# Reading a nanobody interface through its substitutions

The target is a regulatory protein from Streptosporangiaceae, possibly a single domain of it: MRTIPIPVDVSMLRISCAKAPRPRLVSKETGEIKRDRDGNPIYEVTLLVEDEAGRMELVKVYVTPEPQIAPGDEVVPVGLAASIWEQAGRWGIAYRARSIIPAGSAGAGVG

The starting binder is a nanobody (VHH): EVQLLESGGGEVQPGGSLRLSCAASGFTFSSYLMSWYRQAPGKQREWVSVILPGGFTYYAESVKGRFTISRDNAKNTLYLQMSSLRAEDTAVYYCAKIKGVLGSPGGGGPHYWGQGTLVTVKP

This is the structural model for those sequences.
């Protein structure tokens, strides 16, 4: 079960690429890549997020297509949203962005 | 069992320096993000710095330029070199193994913490 995506306002956050983009796998054993509804490979990126109070979080974000970013880059996740999922008594949050771009190329926050 | 043992805290004058260490065991140290946090009396624990397995480092704005995080993967040891210390740096400093990444399965638990080491900067 998964809730509707709730937009995340990133305009007050400083965000960096913490780990390089990699394909999301269905299974580590098979190496099969998870794909979206249109058949595109889903990528995962670990972002380092710092708020105005100086708190830090590491956040895994799913994105299609592969973002052109590297560890250490300051970035902007465009269209970032969160969904809550629940399965078999466990729950968590899934984060997805339409794209993730270098901060120097971004002109605006999420609109 | 994950164990994190901080050391190197003490009393220091303003402008002084200290080097904190954190001996880690019970996990593959080189594969994990490691971090320093601190907690001043009466305040919430706050993030200080993080170092990634690949060696990239990030700092809270309040310590940038004064503190340096590093790791020695051969010795399973995390370090924090502190310089230009100020009264507001007085806190218990905690080594942390980052338990999980938000948005990952199983990523919702608390970080693993050491017992902390006290740093006191005289007023």
């Amino acid at each position: 079960m998964r809730t509707i995506p709730i937009p995340v306002d990133v305009s007050m956050l400083r965000i960096s690429c913490a780990k390089a983009p990699r394909p999301r796998l269905v299974s580590k054993e098979t190496g099969e890549i998870k794909r979206d509804r249109d058949g595109n490979p889903i990528y995962e990126v670990t972002l380092l997020v710092e708020d105005e109070a100086g708190r830090m979080e590491l956040v895994k974000v799913y994105v299609t297509p592969e973002p052109q970013i590297a560890p250490g880059d300051e970035v902007v996740p465009v269209g970032l949203a969160a969904s809550i999922w629940e399965q078999a008594g466990r729950w968590g949050i899934a984060y997805r962005a339409r794209s993730i771009i270098p901060a120097g190329s971004a002109g605006a926050g999420v609109g | 069992e994950v164990q994190l043992l901080e050391s190197g805290g003490g009393e220091v004058q303003p402008g002084g320096s200290l080097r904190l260490s954190c001996a880690a065991s019970g996990f593959t140290f080189s594969s994990y993000l490691m971090s320093w946090y601190r907690q001043a009396p009466g305040k919430q624990r706050e993030w200080v710095s993080v170092i990634l397995p690949g060696g990239f480092t990030y700092y809270a704005e309040s310590v940038k330029g004064r503190f340096t995080i590093s790791r020695d993967n051969a010795k399973n040891t995390l370090y924090l070199q502190m310089s230009s210390l100020r009264a507001e740096d007085t806190a218990v400093y905690y080594c942390a193994k980052i338990k999980g990444v938000l948005g990952s399965p199983g990523g919702g638990g608390p970080h693993y913490w050491g017992q902390g080491t006290l740093v006191t900067v005289k007023p």

Residues are numbered sequentially along each chain, not by an antibody scheme. All structures and binding effects here are computed rather than measured, and may be mistaken.

The site lies mostly on the target's strands. In the binder's CDR3 loop, V101 rests on target L58, V59 and K60, L102 pairs its backbone with that strand, and S104 hydrogen-bonds to target K60. Binder L33 in CDR1 also meets target L58, while binder W47 and V50 cover target M56. In CDR2, L52 lies against target A18, F56 against target P71, and Y58 against target S16 and L48. Framework K64 sits near a like charge, target R14.

Each design below is made from the working design, the best one so far, and compared with it.

## 1. L102W

With L102W in CDR3, the modelled interaction stays about the same. Like leucine, tryptophan lies against target E57 and V59 and makes backbone hydrogen bonds with target L58 and K60. It adds a hydrogen bond to target E57, which may merely replace one with water. The working design keeps L102.

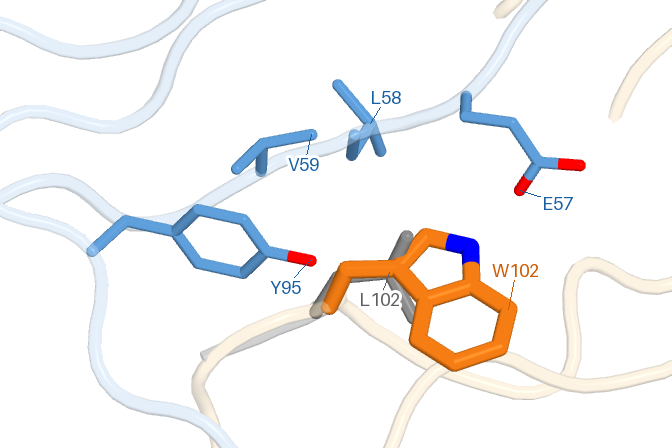
L102W, with the old side chain in gray, the new one in orange, and target E57, L58, V59 and Y95 in blue. Only one of the repeated predictions is pictured each time, with dashes for its possible hydrogen bonds; the text follows the consensus of the predictions, so the two can differ.

## 2. L102I

L102I makes the modelled interaction weaker, so leucine stays. The variant cannot be placed reliably, leaving its contacts unknown. Isoleucine branches right beside the backbone, whereas leucine and tryptophan branch farther out, so shape may matter more than size next to target E57 and V59.

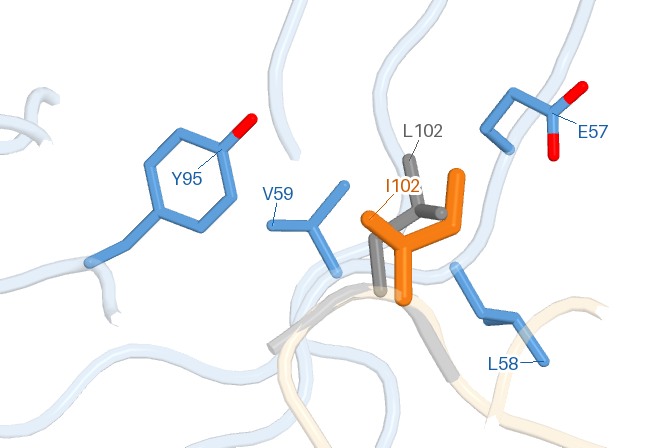
L102I beside target E57, L58, V59 and Y95.

## 3. V101R

The neighbouring substitution, V101R, weakens the modelled interaction and is dropped. Valine fits against target L58, V59 and K60, but no dependable arrangement emerges for arginine. A long, positive side chain plausibly suits neither the hydrophobic surface nor the charge of target K60.

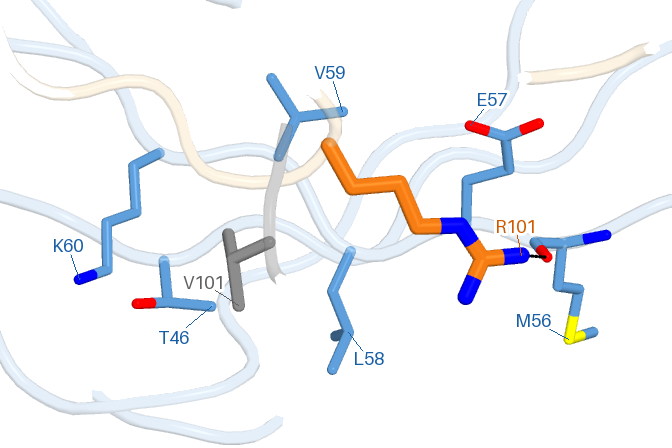
V101R with target T46 and the stretch from M56 to K60.

## 4. L33W

In CDR1, L33W gives a weaker modelled interaction. Leucine touches target L58, while the tryptophan variant has no trustworthy position on the target. Its large double ring may need more room than this spot offers. The starting sequence remains the working design.

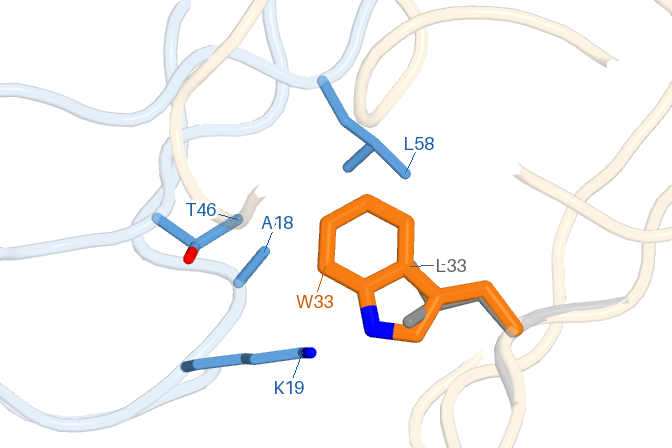
L33W laid onto the earlier design's pose, near target A18, K19, T46 and L58.

## 5. P53D

The modelled interaction gets stronger with P53D in CDR2. Proline has no lasting contact with the target, whereas aspartate just reaches target K19. Opposite charges attract even without close packing, which may explain the gain despite binder L33 losing its contact with target L58. D53 joins the working design.

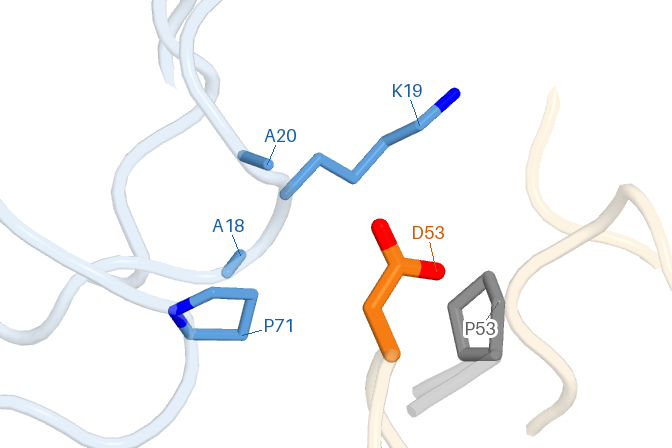
P53D near target A18, K19, A20 and P71, with the old binder laid onto the new pose.

## 6. I98Y and G103F

Together, I98Y and G103F in CDR3 make the modelled interaction far weaker, and neither is kept. Binder I98 originally grazes target L58, and G103 lightly touches target K60, Y62, I93 and Y95. With both aromatic rings added, the binder's placement becomes uncertain. Crowding is plausible, but this design cannot assign it to either substitution.

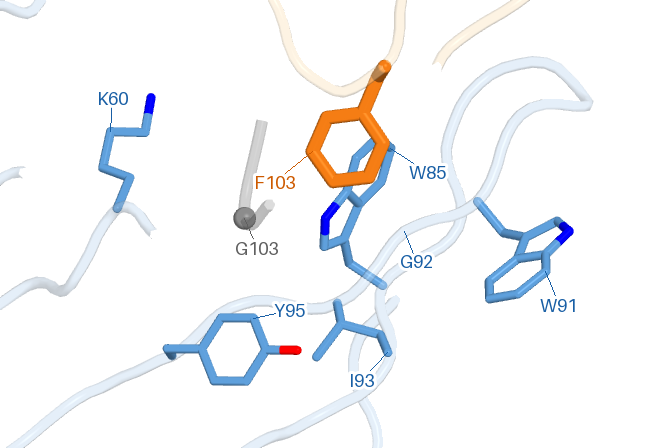
G103F laid onto the earlier design's pose, among target K60, W85, W91, G92, I93 and Y95.

## 7. G103D

G103D alone also leaves the modelled interaction far weaker. Glycine's light contacts give way to a complex too uncertain to interpret. Although target K60 offers an opposite charge nearby, there may be no space for aspartate beside target I93 and Y95. Glycine is retained.

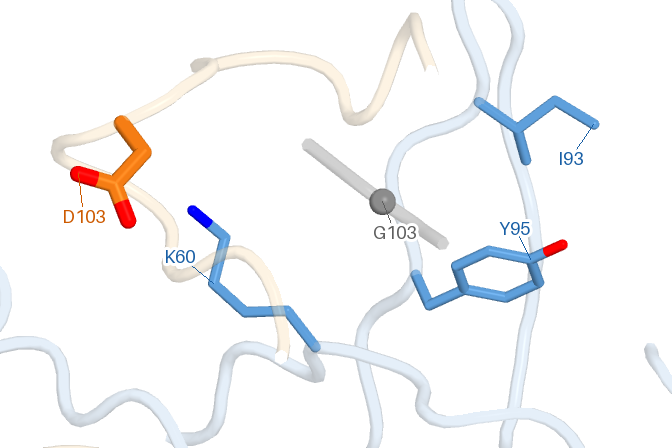
G103D superimposed on the earlier design's pose, with target K60, I93 and Y95.

## 8. G103A

With G103A, the modelled interaction weakens sharply. Alanine adds only a methyl group, yet the binder again finds no reliable placement. Every replacement so far points to a need for glycine, either because the target approaches too closely or because the loop needs backbone angles that other residues resist. G103 stays.

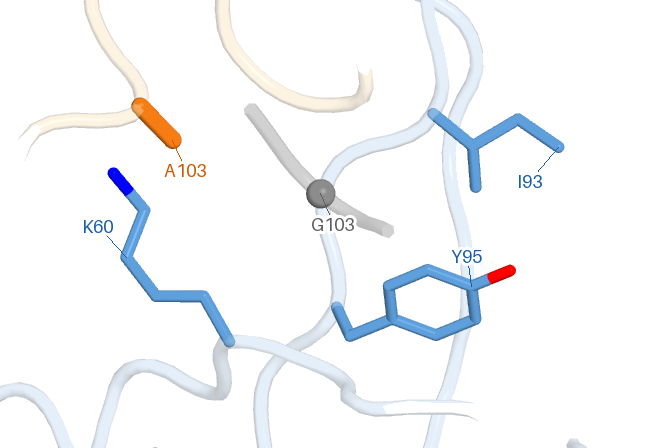
G103A laid onto the earlier design's pose, beside target K60, I93 and Y95.

## 9. G54D

G54D in the binder's CDR2 strengthens the modelled interaction and is carried forward. Glycine makes no consistent contact, while aspartate brushes target K19, and binder L33 regains its contact with target L58. The added charge may help, or replacing a flexible glycine may steady the loop. So light a contact cannot settle the cause.

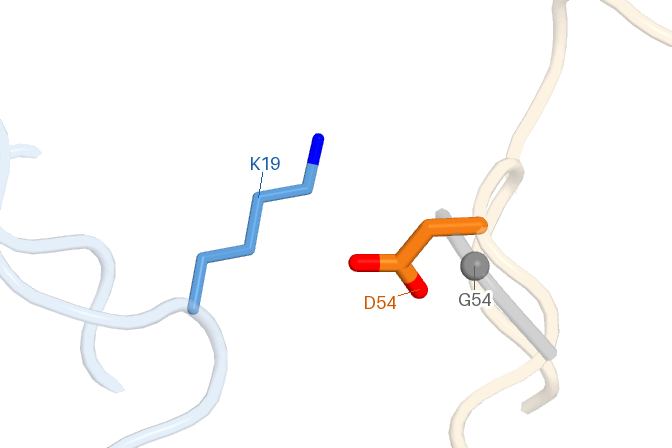
G54D and target K19, with the old binder laid onto the new pose.

## 10. F56R

A stronger modelled interaction follows from F56R, also in CDR2. Both side chains rest on target P71, in a loop, so the contacts do not explain the gain. Arginine may preserve the packing through its hydrocarbon stem while its charged tip suits the surrounding water. The working design now carries D53, D54 and R56.

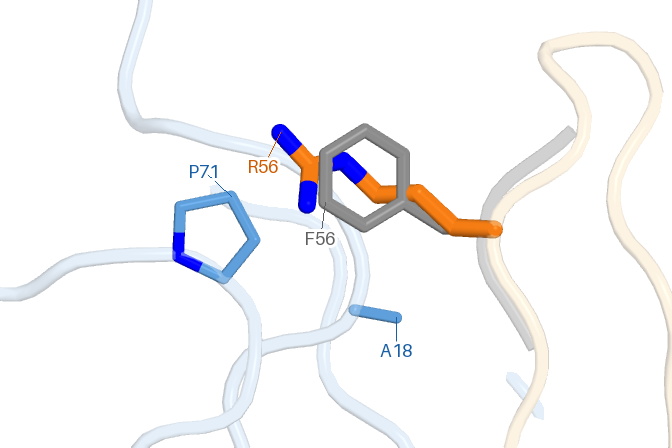
F56R beside target A18 and P71.

## 11. L33D

L33D leaves the modelled interaction essentially unchanged. Aspartate sits against target L58 as leucine does, despite their different chemistry. Set beside the tryptophan result, this suggests that the CDR1 position is more sensitive to bulk than to polarity. The substitution is not adopted.

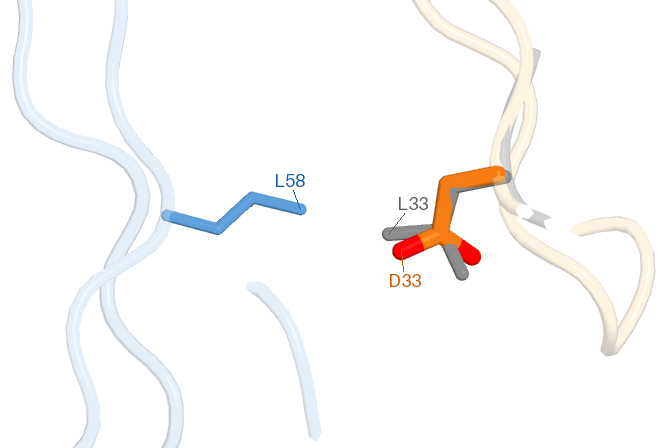
L33D next to target L58.

## 12. R56N and V101F

Combining R56N in CDR2 with V101F in CDR3 weakens the modelled interaction, and both are set aside. Asparagine only skims target A18 and P71, giving up arginine's closer packing on the proline.

Phenylalanine keeps valine's partners, target L58, V59 and K60, but nearby contacts shift. Binder L102 and S104 lose their hydrogen bonds to target K60, while binder G103 gains a backbone hydrogen bond with target I93 and binder P105 meets target W85. Changes in either loop could account for the loss.

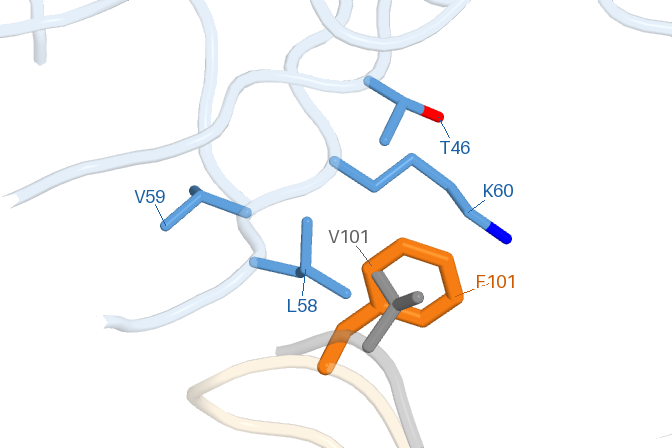
V101F with target T46, L58, V59 and K60.

## 13. L33H and Y58F

When L33H in CDR1 and Y58F in CDR2 come together, the modelled interaction gets stronger. Histidine preserves the contact with target L58. At this stage, binder Y58 hydrogen-bonds to the backbone of target C17 and A18 and leans on target A18 and L48. Phenylalanine gives up those bonds but nestles against target S16, C17, A18, L48 and G72.

Removing the hydroxyl may let the ring settle more closely, although neither substitution is tested alone. Both enter the working design.

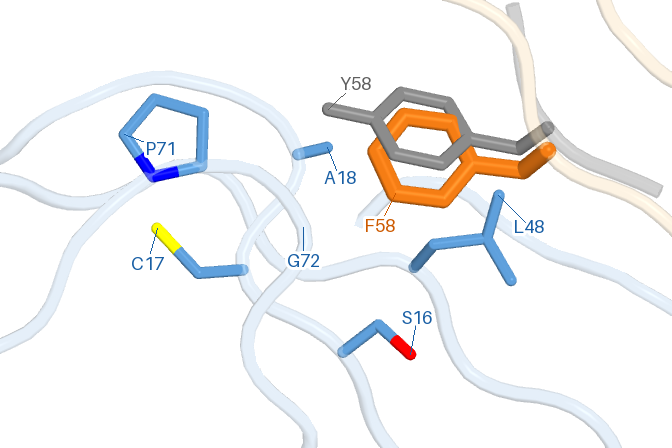
Y58F among target S16, C17, A18, L48, P71 and G72.

## 14. D54Q and R56K

The CDR2 pair D54Q and R56K makes little difference to the modelled interaction and is not kept. Lysine rests on target P71 as arginine does, while glutamine loses aspartate's faint contact with target K19. Unless the two effects cancel, binder position 54 does not need a negative charge, and its earlier gain may owe more to replacing glycine.

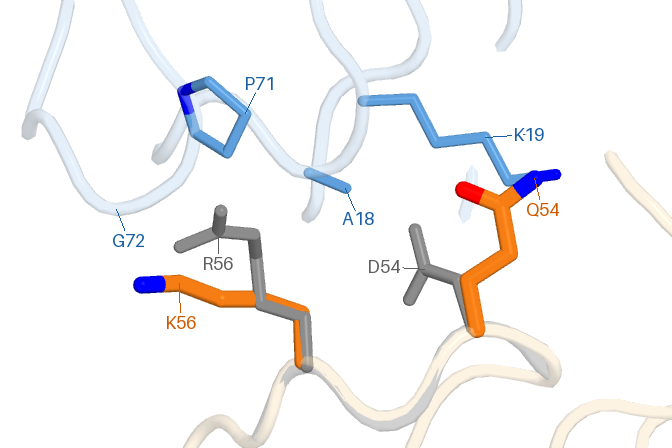
R56K and D54Q with target A18, K19, P71 and G72.

## 15. S104E

The modelled interaction holds about level with S104E in CDR3. Serine's hydrogen bond to target K60 becomes a salt bridge with added packing, while binder F58 loses contact with target C17. The cost of restraining glutamate and stripping away its water may offset the new attraction. S104 remains.

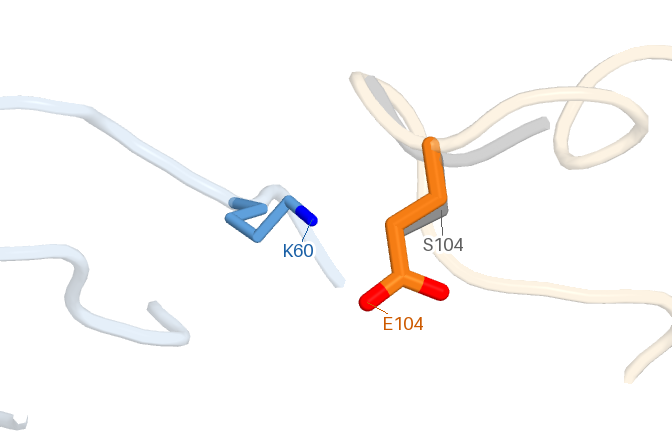
S104E beside target K60.

## 16. H33D and V101F

H33D in CDR1 and V101F in CDR3 produce a far weaker modelled interaction, so the working design is unchanged. Both original residues touch target L58, and the variant's contacts cannot be established. Aspartate was tolerated at position 33 earlier, whereas V101F has now appeared in two weaker pairs. That casts suspicion on phenylalanine, though the combination could be responsible.

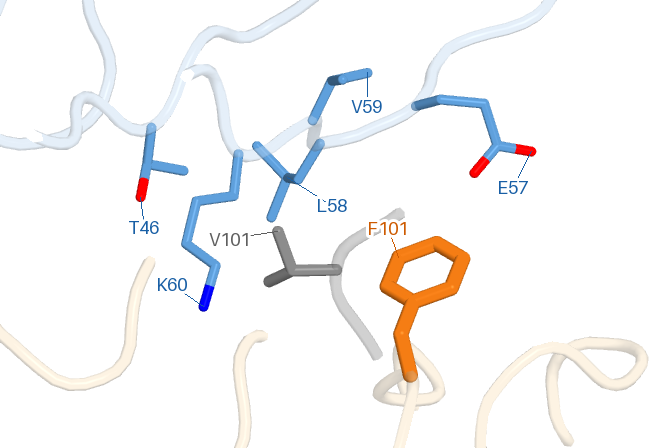
V101F laid onto the earlier design's pose, near target T46, E57, L58, V59 and K60.

## 17. Y59M

Y59M in CDR2 has no clear effect on the modelled interaction. Tyrosine makes only glancing contact with target R14, and methionine has no persistent partner. This position appears to contribute little to the interface, and Y59 is kept.

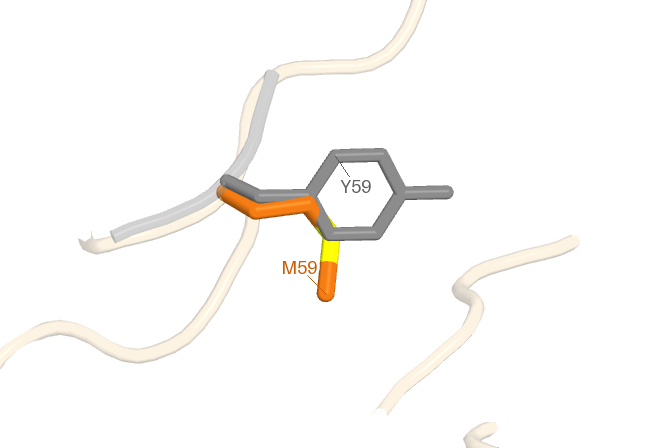
Y59M, with no target residue close enough to be drawn.

## 18. F58R

F58R in CDR2 makes the modelled interaction much weaker. Arginine hydrogen-bonds to target S16 and still meets target L48, but loses the ring's contacts with target C17, A18 and G72. Binder K64 also no longer sits near target R14. The lost packing apparently outweighs both the new bond and that relief from repulsion, so F58 stays.

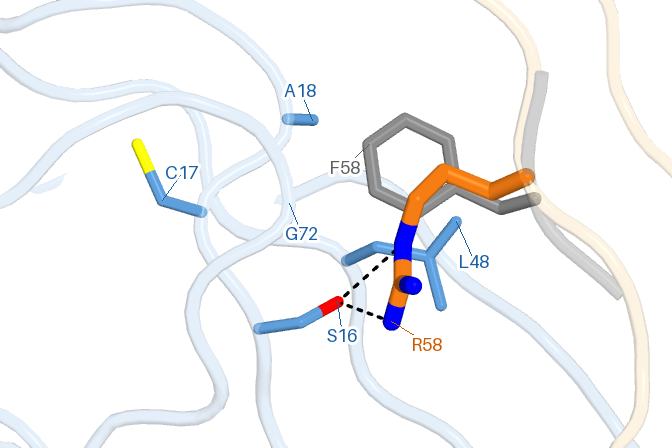
F58R among target S16, C17, A18, L48 and G72.

## The resulting design

Design 13 is the best of the series: EVQLLESGGGEVQPGGSLRLSCAASGFTFSSYHMSWYRQAPGKQREWVSVILDDGRTFYAESVKGRFTISRDNAKNTLYLQMSSLRAEDTAVYYCAKIKGVLGSPGGGGPHYWGQGTLVTVKP

It carries L33H, P53D, G54D, F56R and Y58F, and its modelled interaction is far stronger than that of the start. In its confidently predicted interface, binder D53 forms a salt bridge with target K19. The framework contributes too: E61 forms a salt bridge with target R14, and W47 makes a backbone hydrogen bond with target G54.

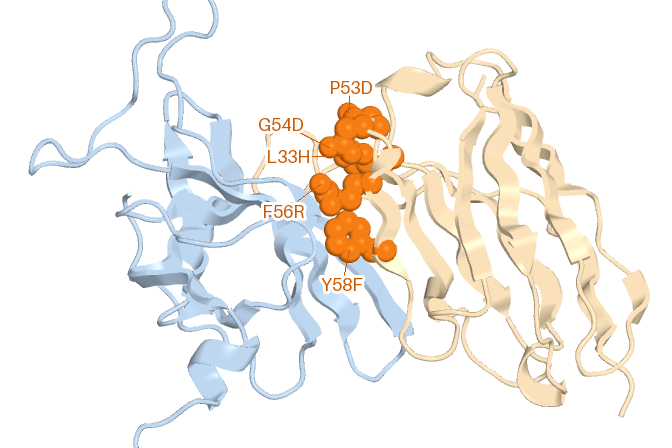
The whole final complex, with the target in pale blue, the binder in pale orange, and side chains that differ from the start as orange spheres.

## What this target wants from a binder

Along the target strand from E57 to K60, the predictions favor a CDR3 with compact valine at 101, leucine or tryptophan at 102 with its backbone pairing intact, and glycine at 103. In CDR2, they favor aspartate at 53 facing target K19, a long, positive side chain at 56 over target P71, and an aromatic ring at 58. Aspartate outperforms glycine at binder position 54, where glutamine may also serve. Position 33 accepts medium-sized residues against target L58, and the best design pairs histidine there with F58. Binder W47 and V50 cover target M56, though no alternatives are tested.

The predictions argue against any side chain at 103, arginine at 58 or 101, isoleucine at 102, tryptophan at 33 and, less certainly, phenylalanine at 101. They favor preserving close fit over adding polar contacts for their own sake, since an extra hydrogen bond at 102 or salt bridge at 104 brings no clear modelled gain.